Our target is a bacterial SnoaL-like domain-containing protein, with this sequence: MSIAAELLQLHLRWLVDDNRQWQELIADDIVWDLPYAPSLGHPLRLEGREAVLGHVAWFIGAVKDFRFFDAVVTATADPHHAVARVRAEGLIPSTGRTYRQEYVVFLTARDGHISHLREYFDPVQAALALDAPIAGVPSRSIG

We start from an antibody Fv, its heavy (H:) and light (L:) chains each numbered sequentially: VH: QITLKESGPTLVKPTQTLTLTCTFSGFSRSKNVPLDSWIRQPPGKALEWLALISATDNKYNNPSLKSRLTVTKDTSKNQVVLTMTNMDPVDTATYYCARFNLSTGREYWGQGTLVTVSS VL: DIQMTQSPSSLSTSVGDRVTITCRASQGVIKVLAWYQQKPGKAPKLLIYEASKLQSGVASRFSGSGSGTDFTFTISSLQPEDVATYFCQQTYSDHFTFGQGTKLEIK

Predicted starting complex, target first:
């Protein structure tokens, strides 16, 4: 039985659609790593419950009708580790553009709670939907 | 008060299908991330795990029995149902339901129901 | 299947004695192992989970240790109410298996 695979499925199900229940899944000292977030000027690492909840609250406000779909959750040999590949889409009200993404998410469980998330996303897809610059990449040439 | 109650027949003839229902009472909705199991114990023998249904509706069956077992859930009735086909006298046992709540770490058992399989 | 073998199958000892029960898994289960107490006519009661973690409301005289394949359950000072059958269980695999049980009695 993989507790991490169960938690990862609930993470995908509740993150946006039932955030109050999702908040019961996370450890007080949760860490969420987003290695490609600095390309959008966002922090690589979110530490603790408050930082993580603030991030999710911002995302819920920024993206309308967000949904995960076509999720593949893979258990590892360690029941406290799992990985998911998942597609997502939503609408960005500030630009009127569709956000489309594929995520890879690694989850570590401790004591029945999510203690670590490591999330890989394509920052180009996010920048296009948000009409935002990518760090270290020149603005549009005719802009 | 939290309770689990097994219900169903106590006597079954060989080849018949057993259906057992577990009814859950008193669990908090906001802190209820259940893993629900069926376990049996033949008189004087070891416990044998039969099946589990997870909070995400994943189903796990004892592989030696998996063609005979079906576990289903009715969340509107707070019930989990075990169906076991082709009963045999060796299946005589006390049948338990149990819940492990992933979000609280607590585990709860029903009192058990003795099911006798005889001609 | 991961088979769980308990030793001894029965044990008779005195109040105040230290009791040790072992459980061996046929394959490594990391620390995904539980210990249960069962009294006659009653449902099993979870005492120890994840090899060494004490369940809420369980007396501190109960403890567990081990990882991989070899696990130990200990009662530091046997009390009369501890007369029961004790089971280990692994929940590492997709088929949860119990040990055959250890019947504990008082001399």
């Amino acid at each position: 039985m993989s507790i991490a695979a169960e938690l990862l499925q609930l993470h995908l199900r509740w993150l946006v659609d039932d955030n109050r229940q999702w908040q019961e899944l996370i450890a007080d000292d949760i860490v969420w790593d987003l290695p490609y977030a600095p390309s959008l000027g966002h922090p690589l690492r979110l530490e603790g419950r408050e930082a993580v909840l603030g991030h999710v609250a911002w995302f819920i406000g920024a993206v309308k009708d967000f949904r995960f779909f076509d999720a593949v959750v893979t258990a590892t040999a360690d029941p406290h580790h799992a990985v998911a590949r998942v597609r997502a889409e939503g609408l960005i009200p500030s630009t009127g553009r569709t956000y489309r993404q594929e995520y890879v998410v690694f989850l570590t469980a401790r004591d029945g709670h999510i203690s670590h998330l490591r999330e890989y996303f394509d920052p180009v897809q996010a920048a296009l939907a948000l009409d935002a610059p990518i760090a270290g990449v020149p603005s549009r040439s005719i802009g | 008060q939290i309770t689990l109650k097994e219900s169903g027949p106590t006597l079954v003839k060989p080849t018949q299908t057993l259906t057992l229902t577990c009814t859950f009472s008193g669990f908090s909705r906001s802190k209820n991330v259940p893993l629900d199991s069926w376990i049996r114990q033949p008189p004087g023998k070891a416990l044998e795990w039969l099946a589990l249904i997870s909070a995400t509706d994943n189903k796990y069956n004892n592989p030696s029995l998996k063609s005979r077992l079906t576990v289903t859930k009715d969340t509107s009735k707070n019930q989990v149902v075990l169906t076991m086909t082709n009963m045999d006298p060796v299946d005589t046992a006390t049948y338990y339901c149990a819940r492990f709540n992933l979000s609280t770490g607590r585990e709860y058992w029903g009192q058990g129901t003795l099911v006798t399989v005889s001609s | 299947d991961i088979q769980m073998t308990q030793s001894p199958s029965s044990l008779s000892t005195s109040v105040g004695d230290r009791v040790t029960i072992t459980c061996r898994a046929s394959q490594g289960v990391i620390k995904v192992l539980a210990w249960y107490q069962q009294k006659p006519g009653k449902a099993p009661k979870l005492l120890i989970y994840e090899a060494s973690k004490l369940q809420s409301g369980v007396a501190s005289r109960f403890s567990g240790s081990g990882s991989g394949t070899d696990f130990t359950f200990t009662i530091s000072s046997l009390q009369p109410e501890d007369v029961a059958t004790y089971f280990c269980q692994q929940t590492y695999s997709d088929h949860f298996t119990f040990g055959q049980g250890t019947k504990l009695e008082i001399k």

The structures and binding outcomes here are all computed predictions, and none comes from an assay.

The first mutant is L:Y92->I, in CDR-L3. The tyrosine shares a backbone hydrogen bond with the target's M1, bonds to the backbone of its A77 and rests against its P79. Carrying this replacement, the binder is predicted to bind worse than the starting design, so we keep the tyrosine. The mutant cannot be placed reliably on the target, but a short, branched isoleucine probably lacks the ring's reach toward the target loop holding A77 and P79.

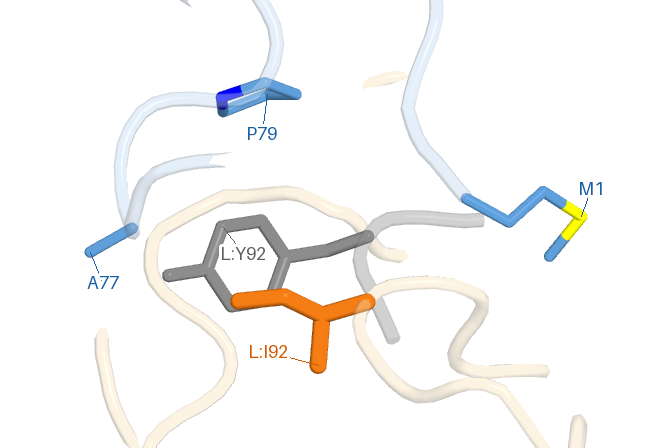
L:Y92->I, with the old side chain in gray, the new one in orange and target residues M1, A77 and P79 in blue. Dashes in these pictures mark polar contacts in a single prediction; a bond that most other predictions lack is treated as absent in the text.

Next door is L:T91->I, where the threonine also pairs with target M1, backbone to backbone. When isoleucine is introduced, the modelled complex is far weaker, and threonine stays. No dependable structure emerges. Isoleucine has the same backbone groups, so the hydrogen bond alone does not explain the loss.

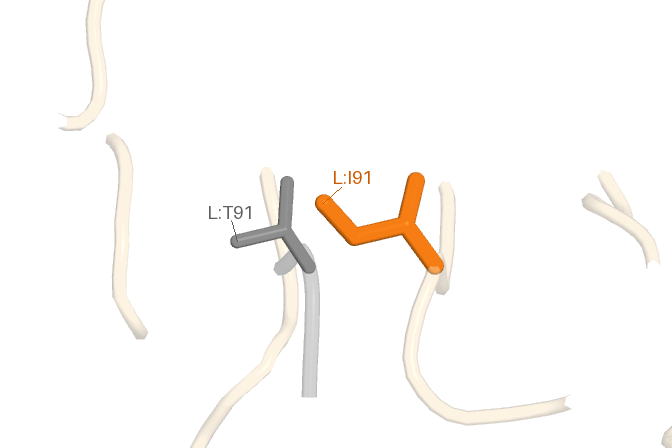
L:T91->I, with no target residue near enough to be drawn.

In the same loop, L:F96->I replaces a ring that lies against target M1. Set against the starting design, the mutant is predicted to be equivalent, and we leave it behind. Isoleucine makes no lasting contact with the target, which suggests that the ring's contact contributes little.

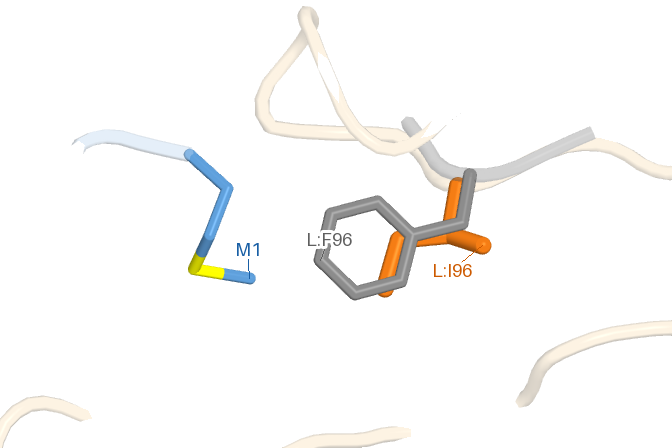
L:F96->I beside target M1.

Now to CDR-H2 and H:T56->R. This threonine hydrogen-bonds to target E6 and nestles against Q9, L10 and R13 on the same helix. The arginine variant is expected to bind far worse, so threonine remains. We have no trustworthy placement for it, but a long, positive side chain would plausibly crowd this snug site and repel target R13.

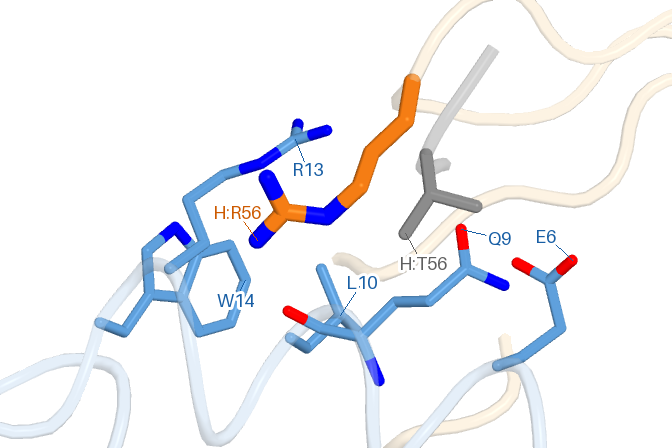
H:T56->R laid onto the earlier design's pose, with target E6, Q9, L10, R13 and W14.

In CDR-H3 we have H:S103->D, at a serine that only grazes target H113. With aspartate on the binder, computed binding is far down against the starting design, and the replacement is dropped. Its position on the target is uncertain. One possibility is that a carboxylate pays heavily to shed water here and finds no partner in return.

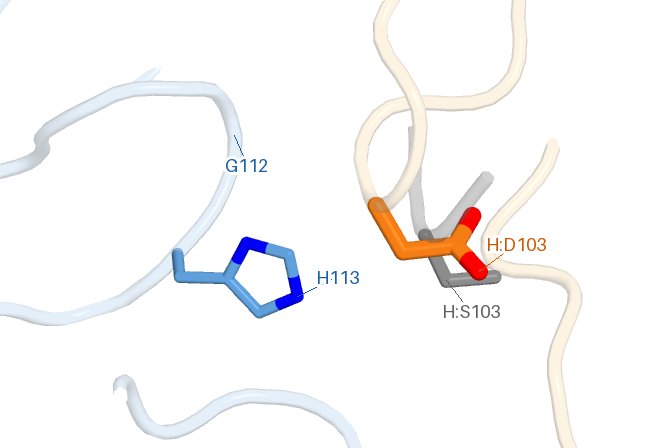
H:S103->D near target G112 and H113.

Two residues along, H:G105->E puts a side chain where glycine makes no consistent contact. There is reason to expect that this makes binding stronger, and the mutant becomes the best design so far. The glutamate lies against target D111, although that brings two negative charges close together. Perhaps the added contact, or a less flexible loop, outweighs the repulsion.

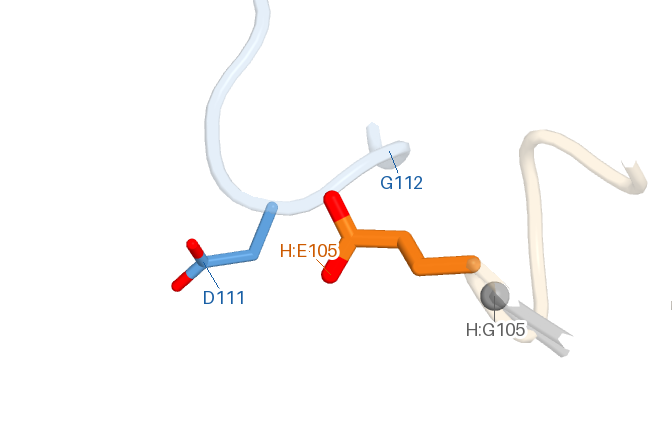
H:G105->E with target D111 and G112.

On that background comes L:T91->L, again at the threonine whose backbone bonds to target M1. Carrying leucine, the binder is predicted to bind far worse than the best design so far, so threonine is retained. As with isoleucine, no reliable complex results. These branched aliphatic side chains may disturb the way CDR-L3 presents its backbone, though the contacts cannot tell us.

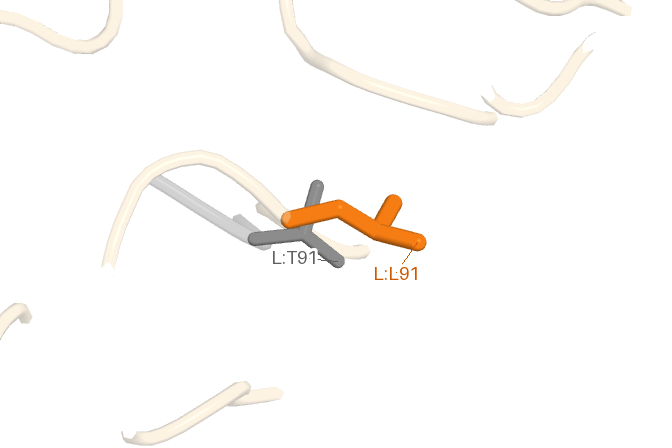
L:T91->L laid onto the earlier design's pose, with no target residue within drawing distance.

Back in CDR-H2, H:N58->Y replaces an asparagine that hydrogen-bonds to target E6 and Q9 in the starting complex. When tyrosine is introduced, the predicted complex is much weaker, and we keep asparagine. The mutant's contacts are uncertain, but a bulky ring is unlikely to reproduce the short polar links of a compact amide.

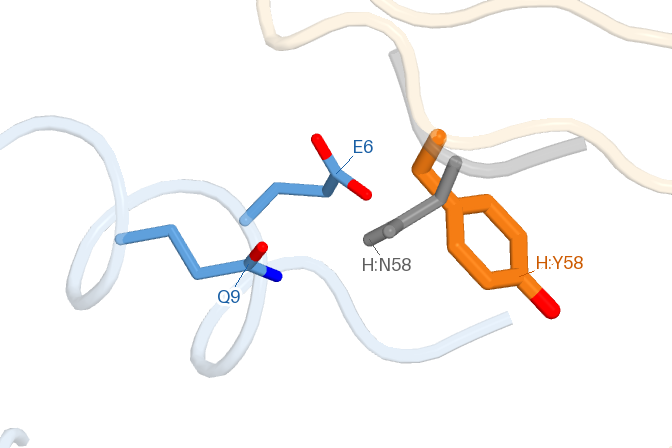
H:N58->Y laid onto the earlier design's pose, with target E6 and Q9.

Over in CDR-L1, L:V32->E changes a valine that sits against target P79. Compared with the best design so far, modelled binding is far stronger, and we carry this glutamate forward. It still touches P79. Elsewhere, H:T56 gains packing against target E6, while L:E50 loses its hydrogen bond to target H80. The interface may settle a little differently, but these contacts do not account for so large a gain.

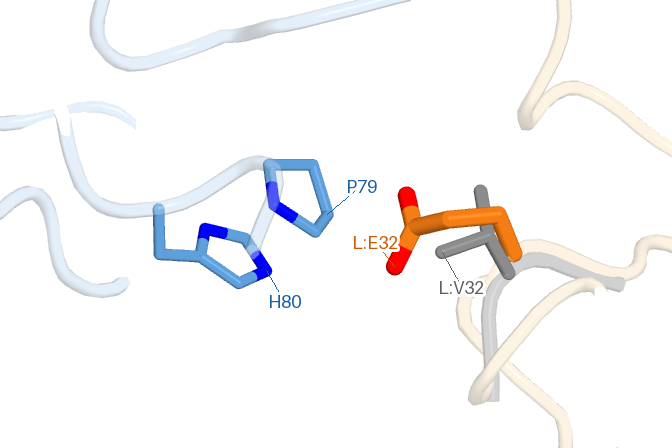
L:V32->E beside target P79 and H80.

Now take a pair, L:E32->R/L:E50->I. The first glutamate rests on target P79, and the second, in CDR-L2, just brushes target H80. This variant is expected to bind far worse, so both glutamates stay. The arginine only skims target M1, the isoleucine finds no regular partner, and the binder shifts. H:K31 picks up target H113, and H:V33 trades target L10 for I3 and E6. Meanwhile H:N58 loses its bond to target E6, and H:L102 leaves target L7. The charge reversal may drive this rearrangement, but we cannot separate the two replacements.

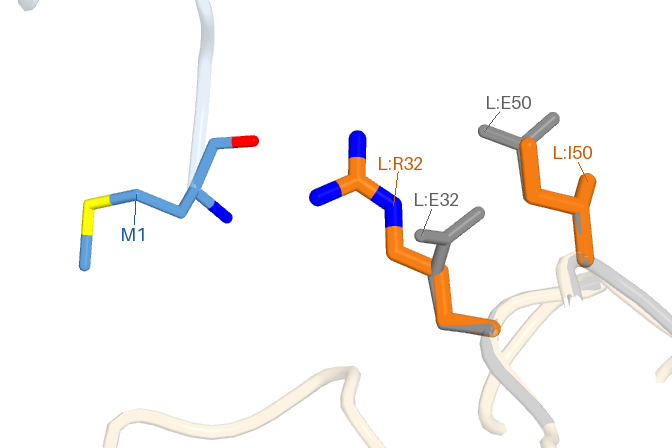
L:E32->R/L:E50->I with target M1, the old binder laid onto the new pose.

Another pair, H:L102->I/H:S103->L, lies in CDR-H3. The old leucine contacts target I3, L7 and G112, while the serine hardly reaches target H113. With both replacements on the binder, predicted binding is up, and this becomes the best design so far. H:I102 keeps I3 and G112 and exchanges L7 for E6, and H:L103 spreads across target E24, L25 and H113. Covering that patch with a larger, nonpolar side chain is a plausible benefit, and would fit the poor showing of aspartate there. Still, the credit belongs to the pair.

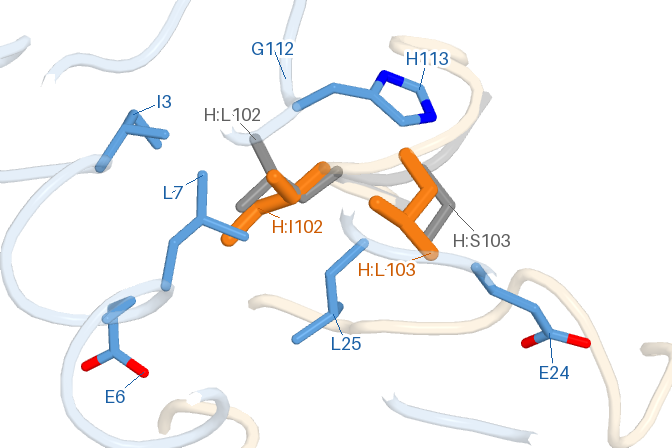
H:L102->I/H:S103->L among target I3, E6, L7, E24, L25, G112 and H113.

With L:T91->Y we return to the threonine and its backbone bond to target M1. There is reason to expect that tyrosine makes binding neither stronger nor weaker, so we stay with threonine. The backbone bond survives. Size alone therefore seems not to explain the isoleucine and leucine results. Shape or a hydroxyl group may matter, although the surrounding design has also changed since those mutants.

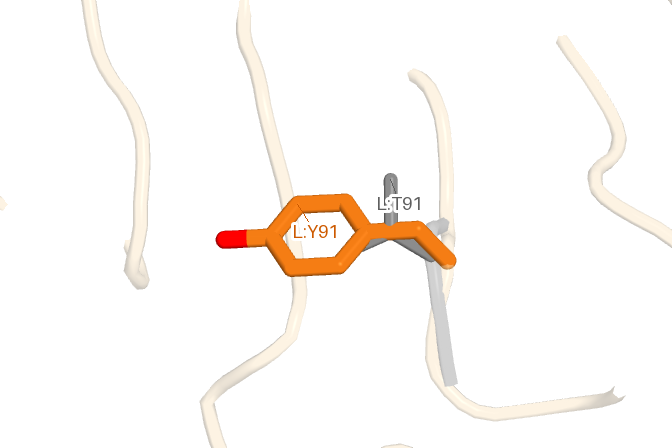
L:T91->Y, with no target residue close enough to appear.

H:E105->L removes the negative charge lying against target D111. Carrying leucine, the binder is predicted to bind like the best design so far, and glutamate is kept. Leucine leans on D111 too. Since an acidic and a nonpolar residue serve about equally, the advantage over glycine probably comes from having a side chain here, with charge mattering little.

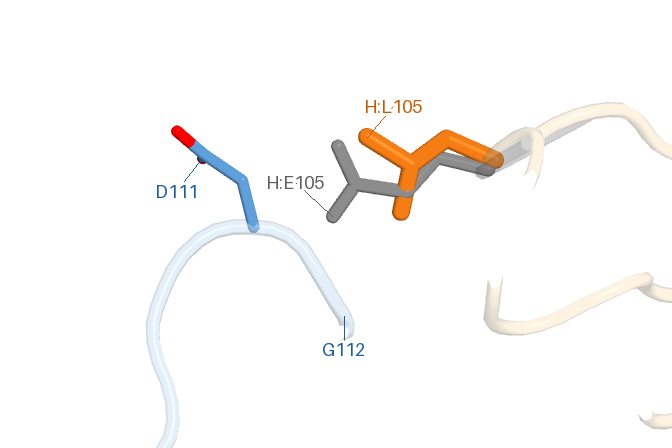
H:E105->L with target D111 and G112.

Consider H:S30->R/H:S54->K. The first serine, in CDR-H1, makes glancing contact with target E24, and the second, in CDR-H2, hydrogen-bonds to target E6. When the two are introduced, the computed complex is far weaker, and neither is kept. Yet both form salt bridges, arginine with E24 and lysine with E6. The binder moves, and H:K31 gives up its packing and original bond with E24 for hydrogen bonds to that residue's backbone and to target H113. H:A55 meets target W14, and H:V33 loses target L10. The long side chains likely displace the binder at a cost the salt bridges cannot repay, though either replacement could be responsible.

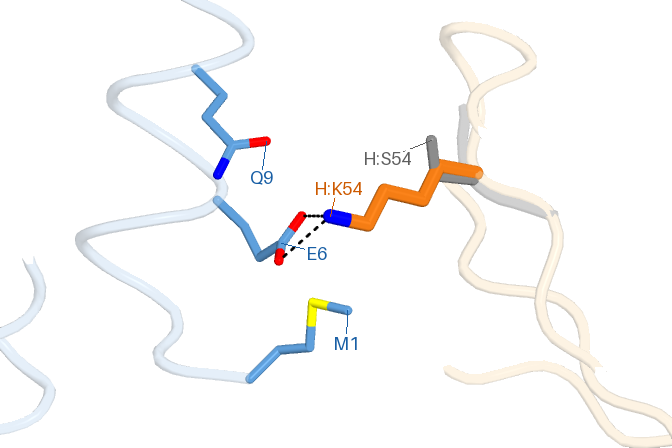
H:S54->K with target M1, E6 and Q9, the old binder laid onto the new pose.

L:E50->T changes, on its own, the glutamate that lightly touches target H80. Against the best design so far, predicted binding is equivalent, and the design stays as it is. Threonine has no persistent target contact, so this glutamate looks dispensable. That points toward L:E32->R as the trouble in the earlier light-chain pair, though position 50 held isoleucine there.

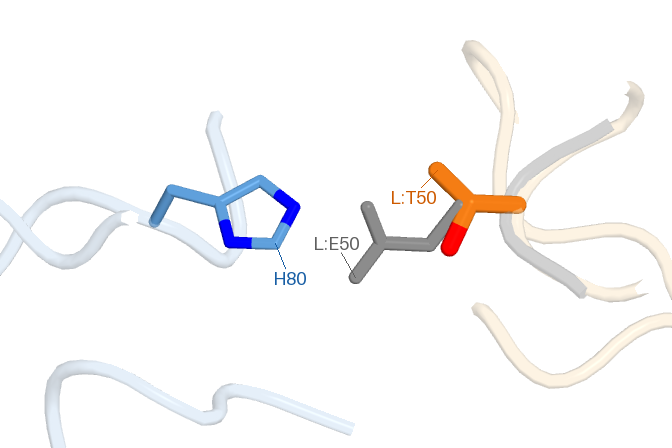
L:E50->T near target H80.

In CDR-H1, H:L35->I alters a leucine at the fringe of target M1 and I3. The variant is expected to bind about equally well, and we do not adopt it. Isoleucine settles against M1 while H:Y60 loses its own contact with that residue, so the two changes may cancel.

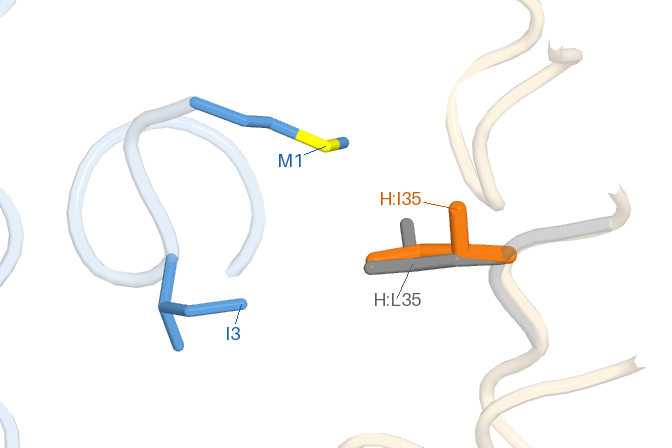
H:L35->I with target M1 and I3.

L:F96->I comes up again in the present background, where the ring still rests on target M1. With isoleucine on the binder, computed binding is flat against the best design so far, and phenylalanine stays. Only a faint contact with M1 remains, again suggesting that the ring is not essential.

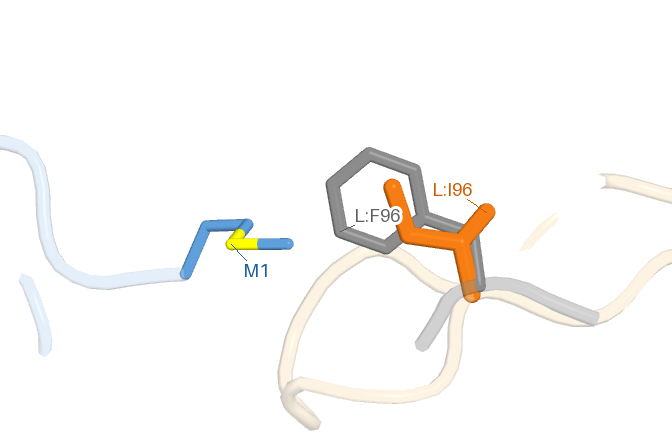
L:F96->I next to target M1.

The best design overall carries H:L102->I/H:S103->L/H:G105->E/L:V32->E. It is predicted to bind far better than the start, and its interface is modelled with confidence. Here is its sequence: VH: QITLKESGPTLVKPTQTLTLTCTFSGFSRSKNVPLDSWIRQPPGKALEWLALISATDNKYNNPSLKSRLTVTKDTSKNQVVLTMTNMDPVDTATYYCARFNILTEREYWGQGTLVTVSS VL: DIQMTQSPSSLSTSVGDRVTITCRASQGVIKELAWYQQKPGKAPKLLIYEASKLQSGVASRFSGSGSGTDFTFTISSLQPEDVATYFCQQTYSDHFTFGQGTKLEIK

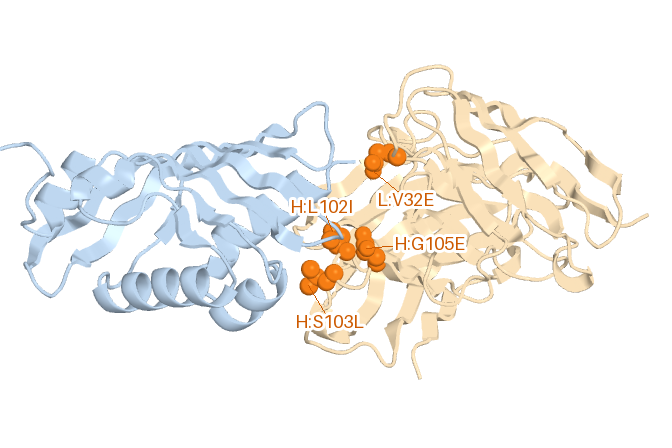
The whole final complex, with the target in pale blue, the binder in pale orange and the side chains that differ from the start as orange spheres.

So what does this target want from a binder? The predictions favor holding its M1 with the backbone of L:T91, L:Y92 and L:S93, with H:L52, H:Y60 and L:F96 packed around it. They prefer threonine or tyrosine at L:91, and tyrosine over isoleucine at L:92. Against the target helix bearing E6, they favor the small hydrogen-bonding side chains of H:S54, H:T56 and H:N58.

In CDR-H3, they favor the nonpolar pair H:I102 and H:L103, reaching from target I3 to L25 and H113, and glutamate or leucine at H:105 against target D111, which also forms a salt bridge with L:K53. Beside target P79, they strongly favor glutamate at L:32. There is some latitude at H:35, L:50 and L:96.

They disfavor isoleucine or leucine at L:91, aspartate at H:103, probably arginine at L:32, and long or bulky side chains where CDR-H2 meets the helix, even when a salt bridge is on offer.